Student: The target here is the nucleotidyltransferase substrate binding subunit from Desulfobacterales, and the binder is a minibinder of 67 residues. These are the two chains.
Target sequence: MEIDRQRIETYLDEIANEAMIIRSALEKSNEDIAKSPLVLRGLKYSIVLISEAIANVLQHILAKKNHVSISGYTQCFTKAKDHNIISEKLFDQLKPFSSFRNMLVHQYWRIDDKIFLANLREGIDDFQLFIKEILEIVLAND
Starting design: SYSPELEDEIIERIERDIKRLGSGHNLSDALMEVLESIKENPDPEERLRRLRALLRFVERIKEREAQ

Here is the predicted structure of the unmutated complex.
């Protein structure tokens, strides 16, 4: 049961890169971001990319370490928490982004931009915590 | 094989590589936190194994960002 380290490293690098892009954009006020539809779209796209990369990491670890198959994006997070791949604290902190990912993929125009930006500012550091928690698993199983 | 000098050399190299990433404002912090956690492991052989794994991980990131 071997974790594909290169695959995980690639996804973690993508998460870090997108988080850096988001953090740079958040140097602007929410008012300024709201006036710039292209920046706001970019932030939403970055959240989709991060969310997909997180799911790919979790699905891979669940399959290889816990022999669990996943059928759907939301199940991925719940199973990862239940199998202690991510902490319950991190699961709770990432939950709003799971909801936003689902809306962005299925119902783009239903997103409340003020709530989206507020959650993004509150949770931007949680992607770093995700990277740390996954790295600890990967290094422990090297 | 383990030696304190080898461990210190690998730690210094990881620290330099993390600093050199440039791209990793968020990732750099997570990598440094992992490094500090490894230093606190009481088993010297496990510390060295994890340090080598972390060094390889950081080097792969550096290679991708250089491209």
What is this target, and where does the binder sit on it?

Tutor: It is a mostly helical protein, and the sequence shown may be just one domain of it. The binder lies across two helical stretches of the target. One runs from about Arg5 to Arg23, the other from about Ile124 to Ala140, with Asp142 in a loop just beyond. Greasy residues such as Ile131, Leu135 and Leu139 sit among charged ones such as Arg5, Glu9, Asp13, Lys132 and Glu136. Every structure and every outcome we discuss is computed, not measured, so whether any of these designs really binds is unknown.

Student: Which parts of the binder do the work at the start?

Tutor: Its second and third helices. From helix 2, Leu27 and Ala30 rest against the target's Ile131, and Val34 covers Lys132, Leu135 and Glu136. From helix 3, Phe57 lies on Glu9 and Leu135, while Arg56 and Arg60 form salt bridges with Asp142 and Glu9. Each trial modifies the best design so far, which we call the current lead.

Student: The first trial makes two changes in helix 3: lysine in place of Ala53 and glutamine in place of Arg56. How does it do?

Tutor: It ranks level with the current lead, so the starting design stays. Ala53 was resting on the target's Leu139 and Asp142. Lys53 keeps both neighbors, now with a salt bridge to Asp142, and adds Arg5 and a hydrogen bond to the backbone of Asn141. Arg56 gave up its own salt bridge with Asp142, and Gln56 hydrogen-bonds to Arg5 instead. One charged contact with Asp142 may simply have stood in for the other, which would fit a tie.

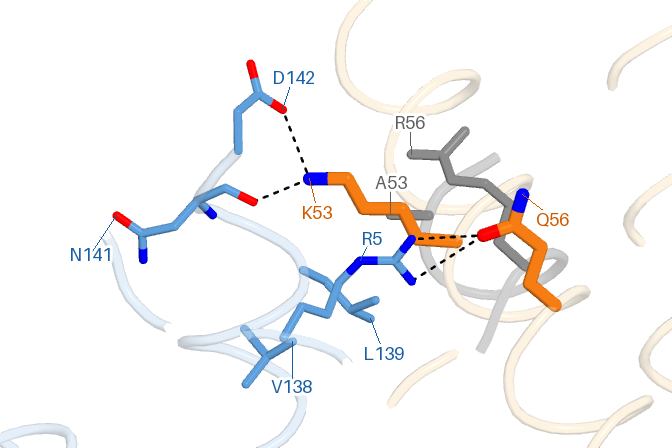
Lysine in place of Ala53 and glutamine in place of Arg56, with the old side chains gray, the new ones orange and the target's Arg5, Val138, Leu139, Asn141 and Asp142 blue. Here and below, any dashes link polar atoms that lie close in one sampled model; the text follows the consensus of the predictions, so the two can differ.

Student: Next come two tyrosines, one in place of Asn26 at the start of helix 2, the other in place of Arg50 in helix 3.

Tutor: That trial is disfavored by the calculation, and the lead is unchanged. Asn26 had only a light contact with the target's Met20, and Arg50 lay against Ala140. The model finds no reliable placement for the new version, so its contacts can't be read. Tyrosine is much bulkier than asparagine, which may be a problem at position 26, but the two changes came together and neither can be blamed alone.

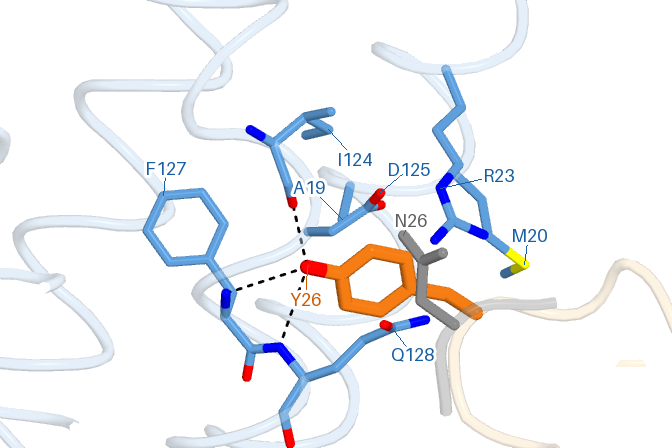
Tyrosine in place of Asn26, near the target's Ala19, Met20, Arg23, Ile124, Asp125, Phe127 and Gln128.

Student: What about a single change in helix 2, tryptophan in place of Ala30?

Tutor: It ranks far lower, and the lead stays put. Ala30 is a small side chain lying against the target's Ile131. Tryptophan is the largest side chain there is, and the likely trouble is a lack of room for it. The model gives no dependable placement to confirm that.

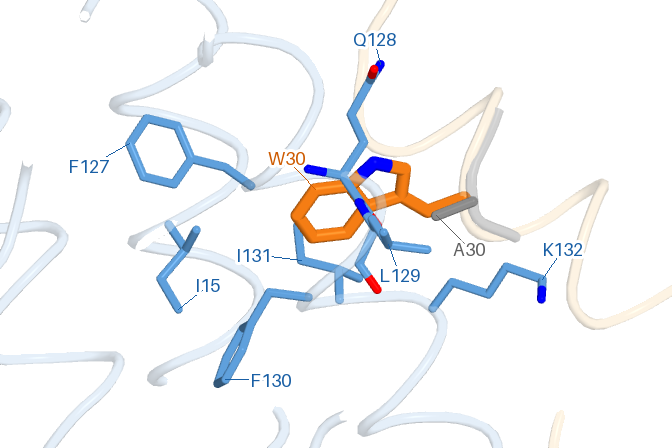
Tryptophan in place of Ala30, laid onto the earlier design's pose, with the target's Ile15, Phe127, Gln128, Leu129, Phe130, Ile131 and Lys132.

Student: The following trial also stays in helix 2, with threonine in place of Leu27 and glutamine in place of Glu33.

Tutor: This pair ranks lower than the current lead, which is kept. Leu27 had been resting on the target's Ile131, a greasy side chain against a greasy side chain, while Glu33 came only lightly near Lys132. Threonine is smaller and more polar than leucine, so a weaker greasy contact is a fair guess. The new contacts are too uncertain to read, and the glutamine may share the blame.

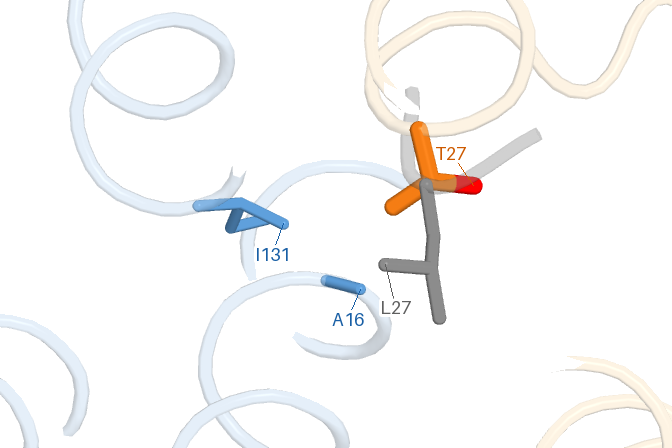
Threonine in place of Leu27, with the target's Ala16 and Ile131.

Student: Suppose isoleucine goes in place of Ser37, near the end of helix 2?

Tutor: The calculation disfavors it, so Ser37 remains. That serine makes only slight contact with the target's Glu136. Isoleucine is greasy and has nothing polar to offer a charged glutamate, which may be why it doesn't help. Again, the model settles on no trustworthy arrangement.

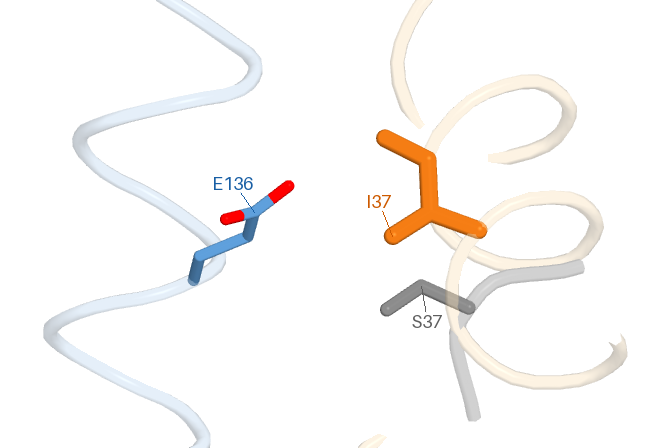
Isoleucine in place of Ser37, beside the target's Glu136.

Student: Now histidine in place of Leu27, together with phenylalanine in place of Arg49 in helix 3.

Tutor: This one falls far below the current lead, and nothing is carried forward. Leu27 was the greasy contact to Ile131, and the side chain of Arg49 was hydrogen-bonding to the target's backbone at Leu139 and Ala140. Phenylalanine's side chain can't make such hydrogen bonds, so their loss probably contributes. How much each change costs can't be told, and the new contacts aren't readable.

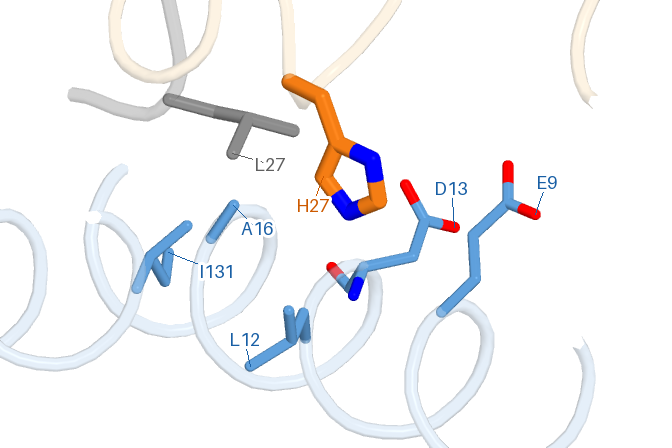
Histidine in place of Leu27, with the target's Glu9, Leu12, Asp13, Ala16 and Ile131.

Student: Here is a gentler one in helix 3: tyrosine in place of Phe57.

Tutor: It comes out about even, so the lead does not change. Phe57 rests on the target's Glu9 and Leu135, and Tyr57 rests on the same two. The two side chains differ only by a hydroxyl group, which seems neither to gain nor to lose anything here.

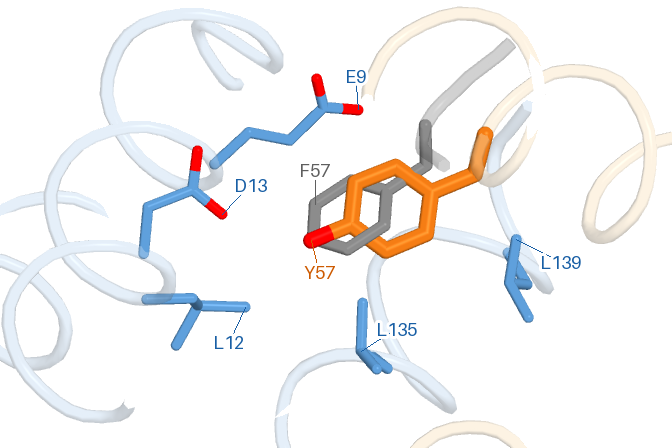
Tyrosine in place of Phe57, with the target's Glu9, Leu12, Asp13, Leu135 and Leu139.

Student: And asparagine in place of Ala53 with lysine in place of Phe57?

Tutor: That ranks lower, and the current lead holds. Ala53 had been touching Leu139 and Asp142, and Phe57 had been covering Glu9 and Leu135. Lysine carries a charge that sits poorly against a greasy residue like Leu135, which may explain part of the drop. With no reliable placement and two changes at once, it can't be pinned down further.

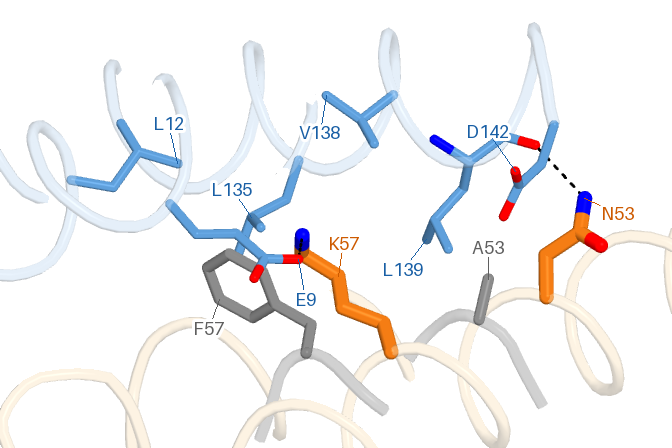
Lysine in place of Phe57 and asparagine in place of Ala53, with the target's Glu9, Leu12, Leu135, Val138, Leu139 and Asp142.

Student: The next trial puts alanine in place of Gly24, in the loop before helix 2, and methionine in place of Phe57.

Tutor: The calculation favors this pair, and it becomes the current lead, so both changes are carried forward. Phe57 had touched Glu9 and Leu135. Met57 instead reaches three greasy target residues, Leu135, Val138 and Leu139. A flexible, greasy side chain plausibly suits that patch. Gly24 had only a light contact with Met20, and Ala24 shows no lasting contact at all, but no trial separates the two changes, so the credit stays shared.

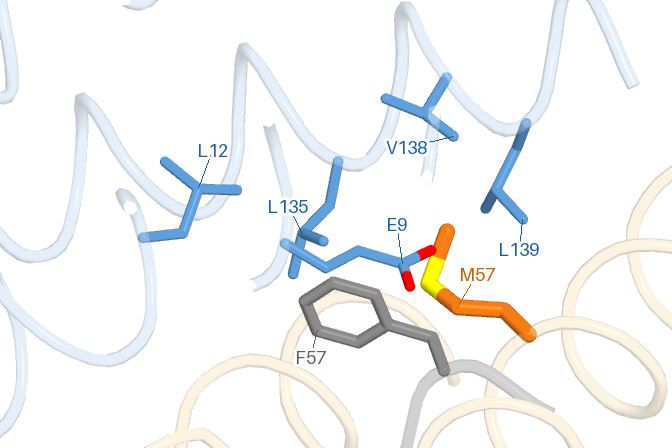
Methionine in place of Phe57, with the target's Glu9, Leu12, Leu135, Val138 and Leu139.

Student: Starting from that lead, what do serine in place of Asn26 and tryptophan in place of Arg60 do?

Tutor: They rank lower, so the lead stays. In this lead, Asn26 hydrogen-bonds to the target's Asp13 and rests on Ala16 and Asn17. Ser26 keeps all of that and adds a hydrogen bond to Asn17. Arg60 is the bigger loss on paper: it had salt bridges with Glu9 and Asp142, though it also sat near the like-charged Arg5. Trp60 lies against Gln6, Glu9 and Thr10 but has no charge to replace those salt bridges, a likely part of the cost.

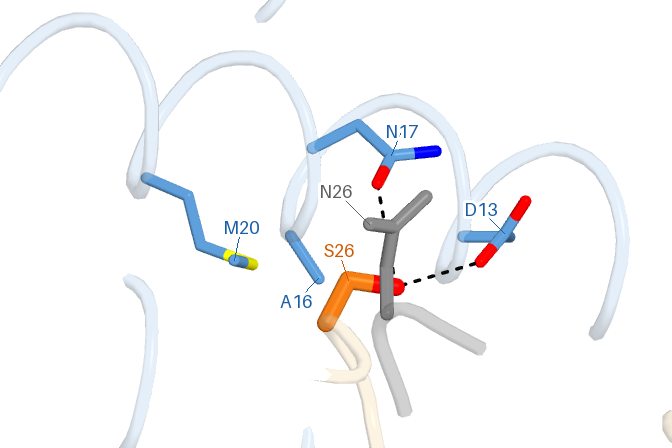
Serine in place of Asn26, with the target's Asp13, Ala16, Asn17 and Met20.

Student: Then phenylalanine in place of Leu31 in helix 2, with glutamine in place of Arg56.

Tutor: Also lower, with the lead unchanged. Leu31 only brushes the target's Leu135, whereas Phe31 rests on it firmly, and Leu27 picks up Ile131. On the other side, Arg56 loses its salt bridge with Asp142, Gln56 has just a faint contact with Arg5, and Met57 lets go of Val138. The lost charge pairing may outweigh the added greasy contact, though the trial can't separate the two.

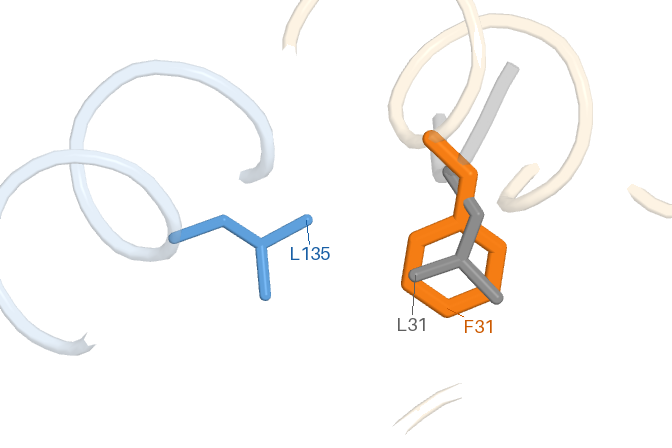
Phenylalanine in place of Leu31, beside the target's Leu135.

Student: What if isoleucine replaces Ala53 and methionine replaces Arg64, both in helix 3?

Tutor: The calculation disfavors that as well, and the lead is retained. Arg64 had a salt bridge with Glu9 and lay on Gln6. Met64 still touches Glu9, along with Thr10, but it is uncharged, so the salt bridge is gone, which may matter most. Ile53 keeps Leu139 and gains Arg5 but drops Asp142. Elsewhere there are new salt bridges, Glu33 with Lys132 and Arg49 with Asp142, while Leu54 loses Leu139 and Val34 loses Lys132.

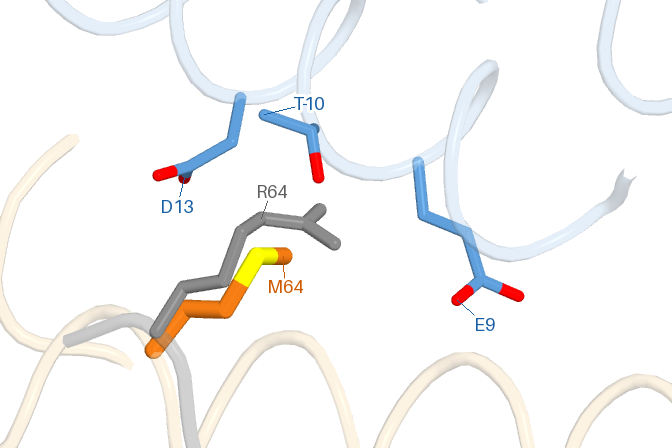
Methionine in place of Arg64, with the old binder laid onto the new pose and the target's Glu9, Thr10 and Asp13.

Student: Position 53 again, this time by itself: phenylalanine in place of Ala53.

Tutor: It ranks far lower, and Ala53 stays. The alanine sits snugly on the target's Leu139 and Asp142. A large aromatic ring probably has too little space there, though the model offers no firm placement that would show it.

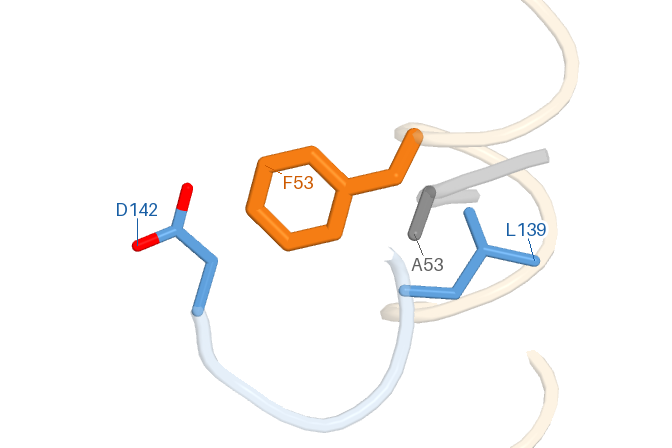
Phenylalanine in place of Ala53, with the target's Leu139 and Asp142.

Student: How about threonine in place of Leu27 combined with glutamine in place of Arg56?

Tutor: Far lower again, so neither is kept. In the current lead, Leu27 rests on the target's Leu12 and Asp13. Thr27 has only faint contacts with those two, Ala16 and Ile131. Gln56 likewise just grazes Asp142, where Arg56 had a salt bridge. Asn26 does gain a hydrogen bond to Asn17. Two anchors weaken at once, which fits the size of the drop without dividing it between them.

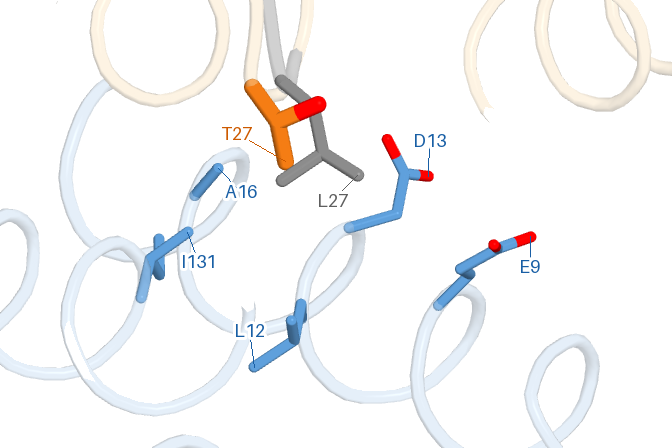
Threonine in place of Leu27, with the target's Glu9, Leu12, Asp13, Ala16 and Ile131.

Student: Now tyrosine in place of Leu31 and methionine in place of Arg56.

Tutor: This ranks lower, and the lead stands. Tyr31 rests on Leu135 more fully than Leu31 did, Leu27 gains Ile131 and Arg49 gains Ala140. But Met56 has no lasting contact with the target, so the salt bridge to Asp142 disappears, and Met57 loses Val138. An uncharged methionine can't pair with an aspartate, which may be the larger effect.

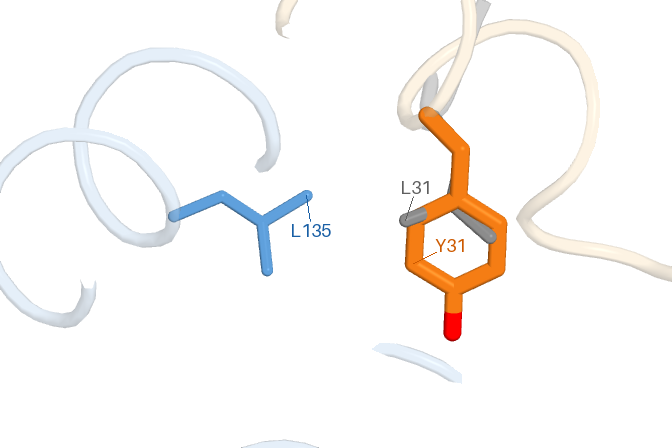
Tyrosine in place of Leu31, beside the target's Leu135.

Student: And proline in place of Arg56, with nothing else altered?

Tutor: It is disfavored, so Arg56 remains. The salt bridge with Asp142 goes, and Pro56 keeps no steady contact with the target. Since proline also tends to disrupt helices, and this position is inside helix 3, the drop can't be put down to the missing charge alone.

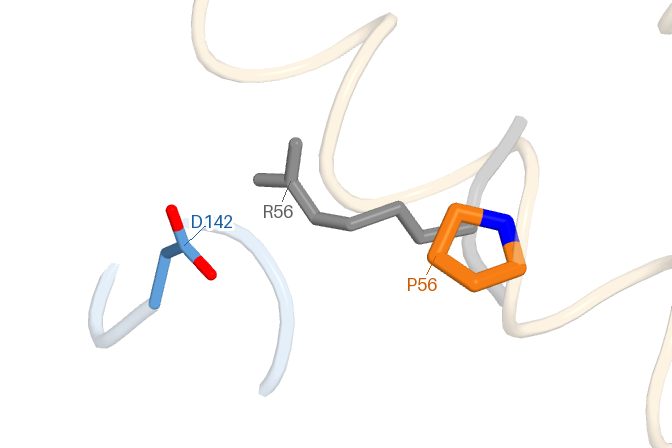
Proline in place of Arg56, with the target's Asp142.

Student: Next, a single change at the start of helix 2: aspartate in place of Asn26.

Tutor: It ranks far higher and becomes the current lead. Asn26 had hydrogen-bonded to the target's Asp13 and rested on Ala16 and Asn17. Asp26 gives up Asp13 and Asn17, keeps Ala16, adds Gln128 and forms a salt bridge with Arg23. That pairing of opposite charges is the likeliest reason for the gain. Nearby, Ala24 now rests on Ala16 and Met20, and Ala30 reaches Lys132.

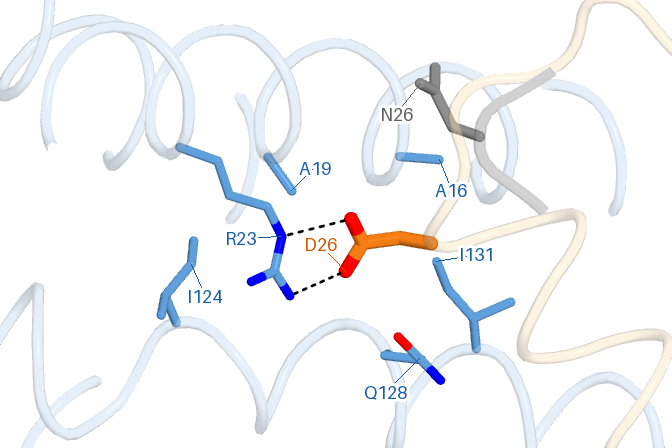
Aspartate in place of Asn26, with the old binder laid onto the new pose and the target's Ala16, Ala19, Arg23, Ile124, Gln128 and Ile131.

Student: So which design ends up on top?

Tutor: That last one, which carries Ala24, Asp26 and Met57. It ranks far higher than the starting design, and its predicted interface is a confident one.
Final design: SYSPELEDEIIERIERDIKRLGSAHDLSDALMEVLESIKENPDPEERLRRLRALLRMVERIKEREAQ

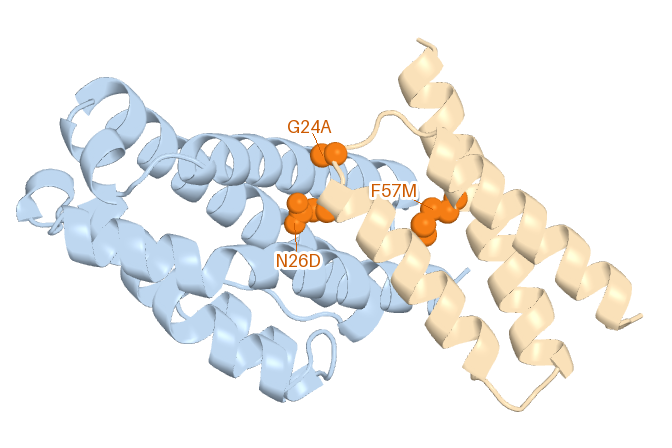
The whole final complex, with the target pale blue, the binder pale orange and the side chains that differ from the start shown as orange spheres.

Student: What does this target want from a binder, then?

Tutor: The predictions favor a greasy core ringed by well-placed charges. At position 26 they favor an acid that can pair with the target's Arg23. This is the clearest lesson, because aspartate was tried alone. Serine and tyrosine ranked lower there, though each had a companion change.

At position 57 the predictions favor a greasy side chain facing Leu135, Val138 and Leu139. Tyrosine matched phenylalanine, methionine came with a gain shared with Ala24, and lysine was in a pair that fell. Leucine looks best at 27, since threonine and histidine ranked lower every time, always alongside another change.

Along helix 3, arginines suit the target's acids: Arg56 for Asp142, Arg60 and Arg64 for Glu9. Replacing Arg56 ranked lower in every trial but one, the tie in which Lys53 made its own salt bridge with Asp142. The evidence for 60 and 64 comes only from paired changes, as it does for Arg49, which holds the target's backbone.

What to avoid is bulk where the fit is close. Tryptophan at 30 and phenylalanine at 53 each ranked far lower on their own, so a small residue is the safer choice at both. Ser37 is also better left alone than made greasy. And a firmer contact with Leu135 from an aromatic residue at 31 did not rescue a design that had also lost Arg56.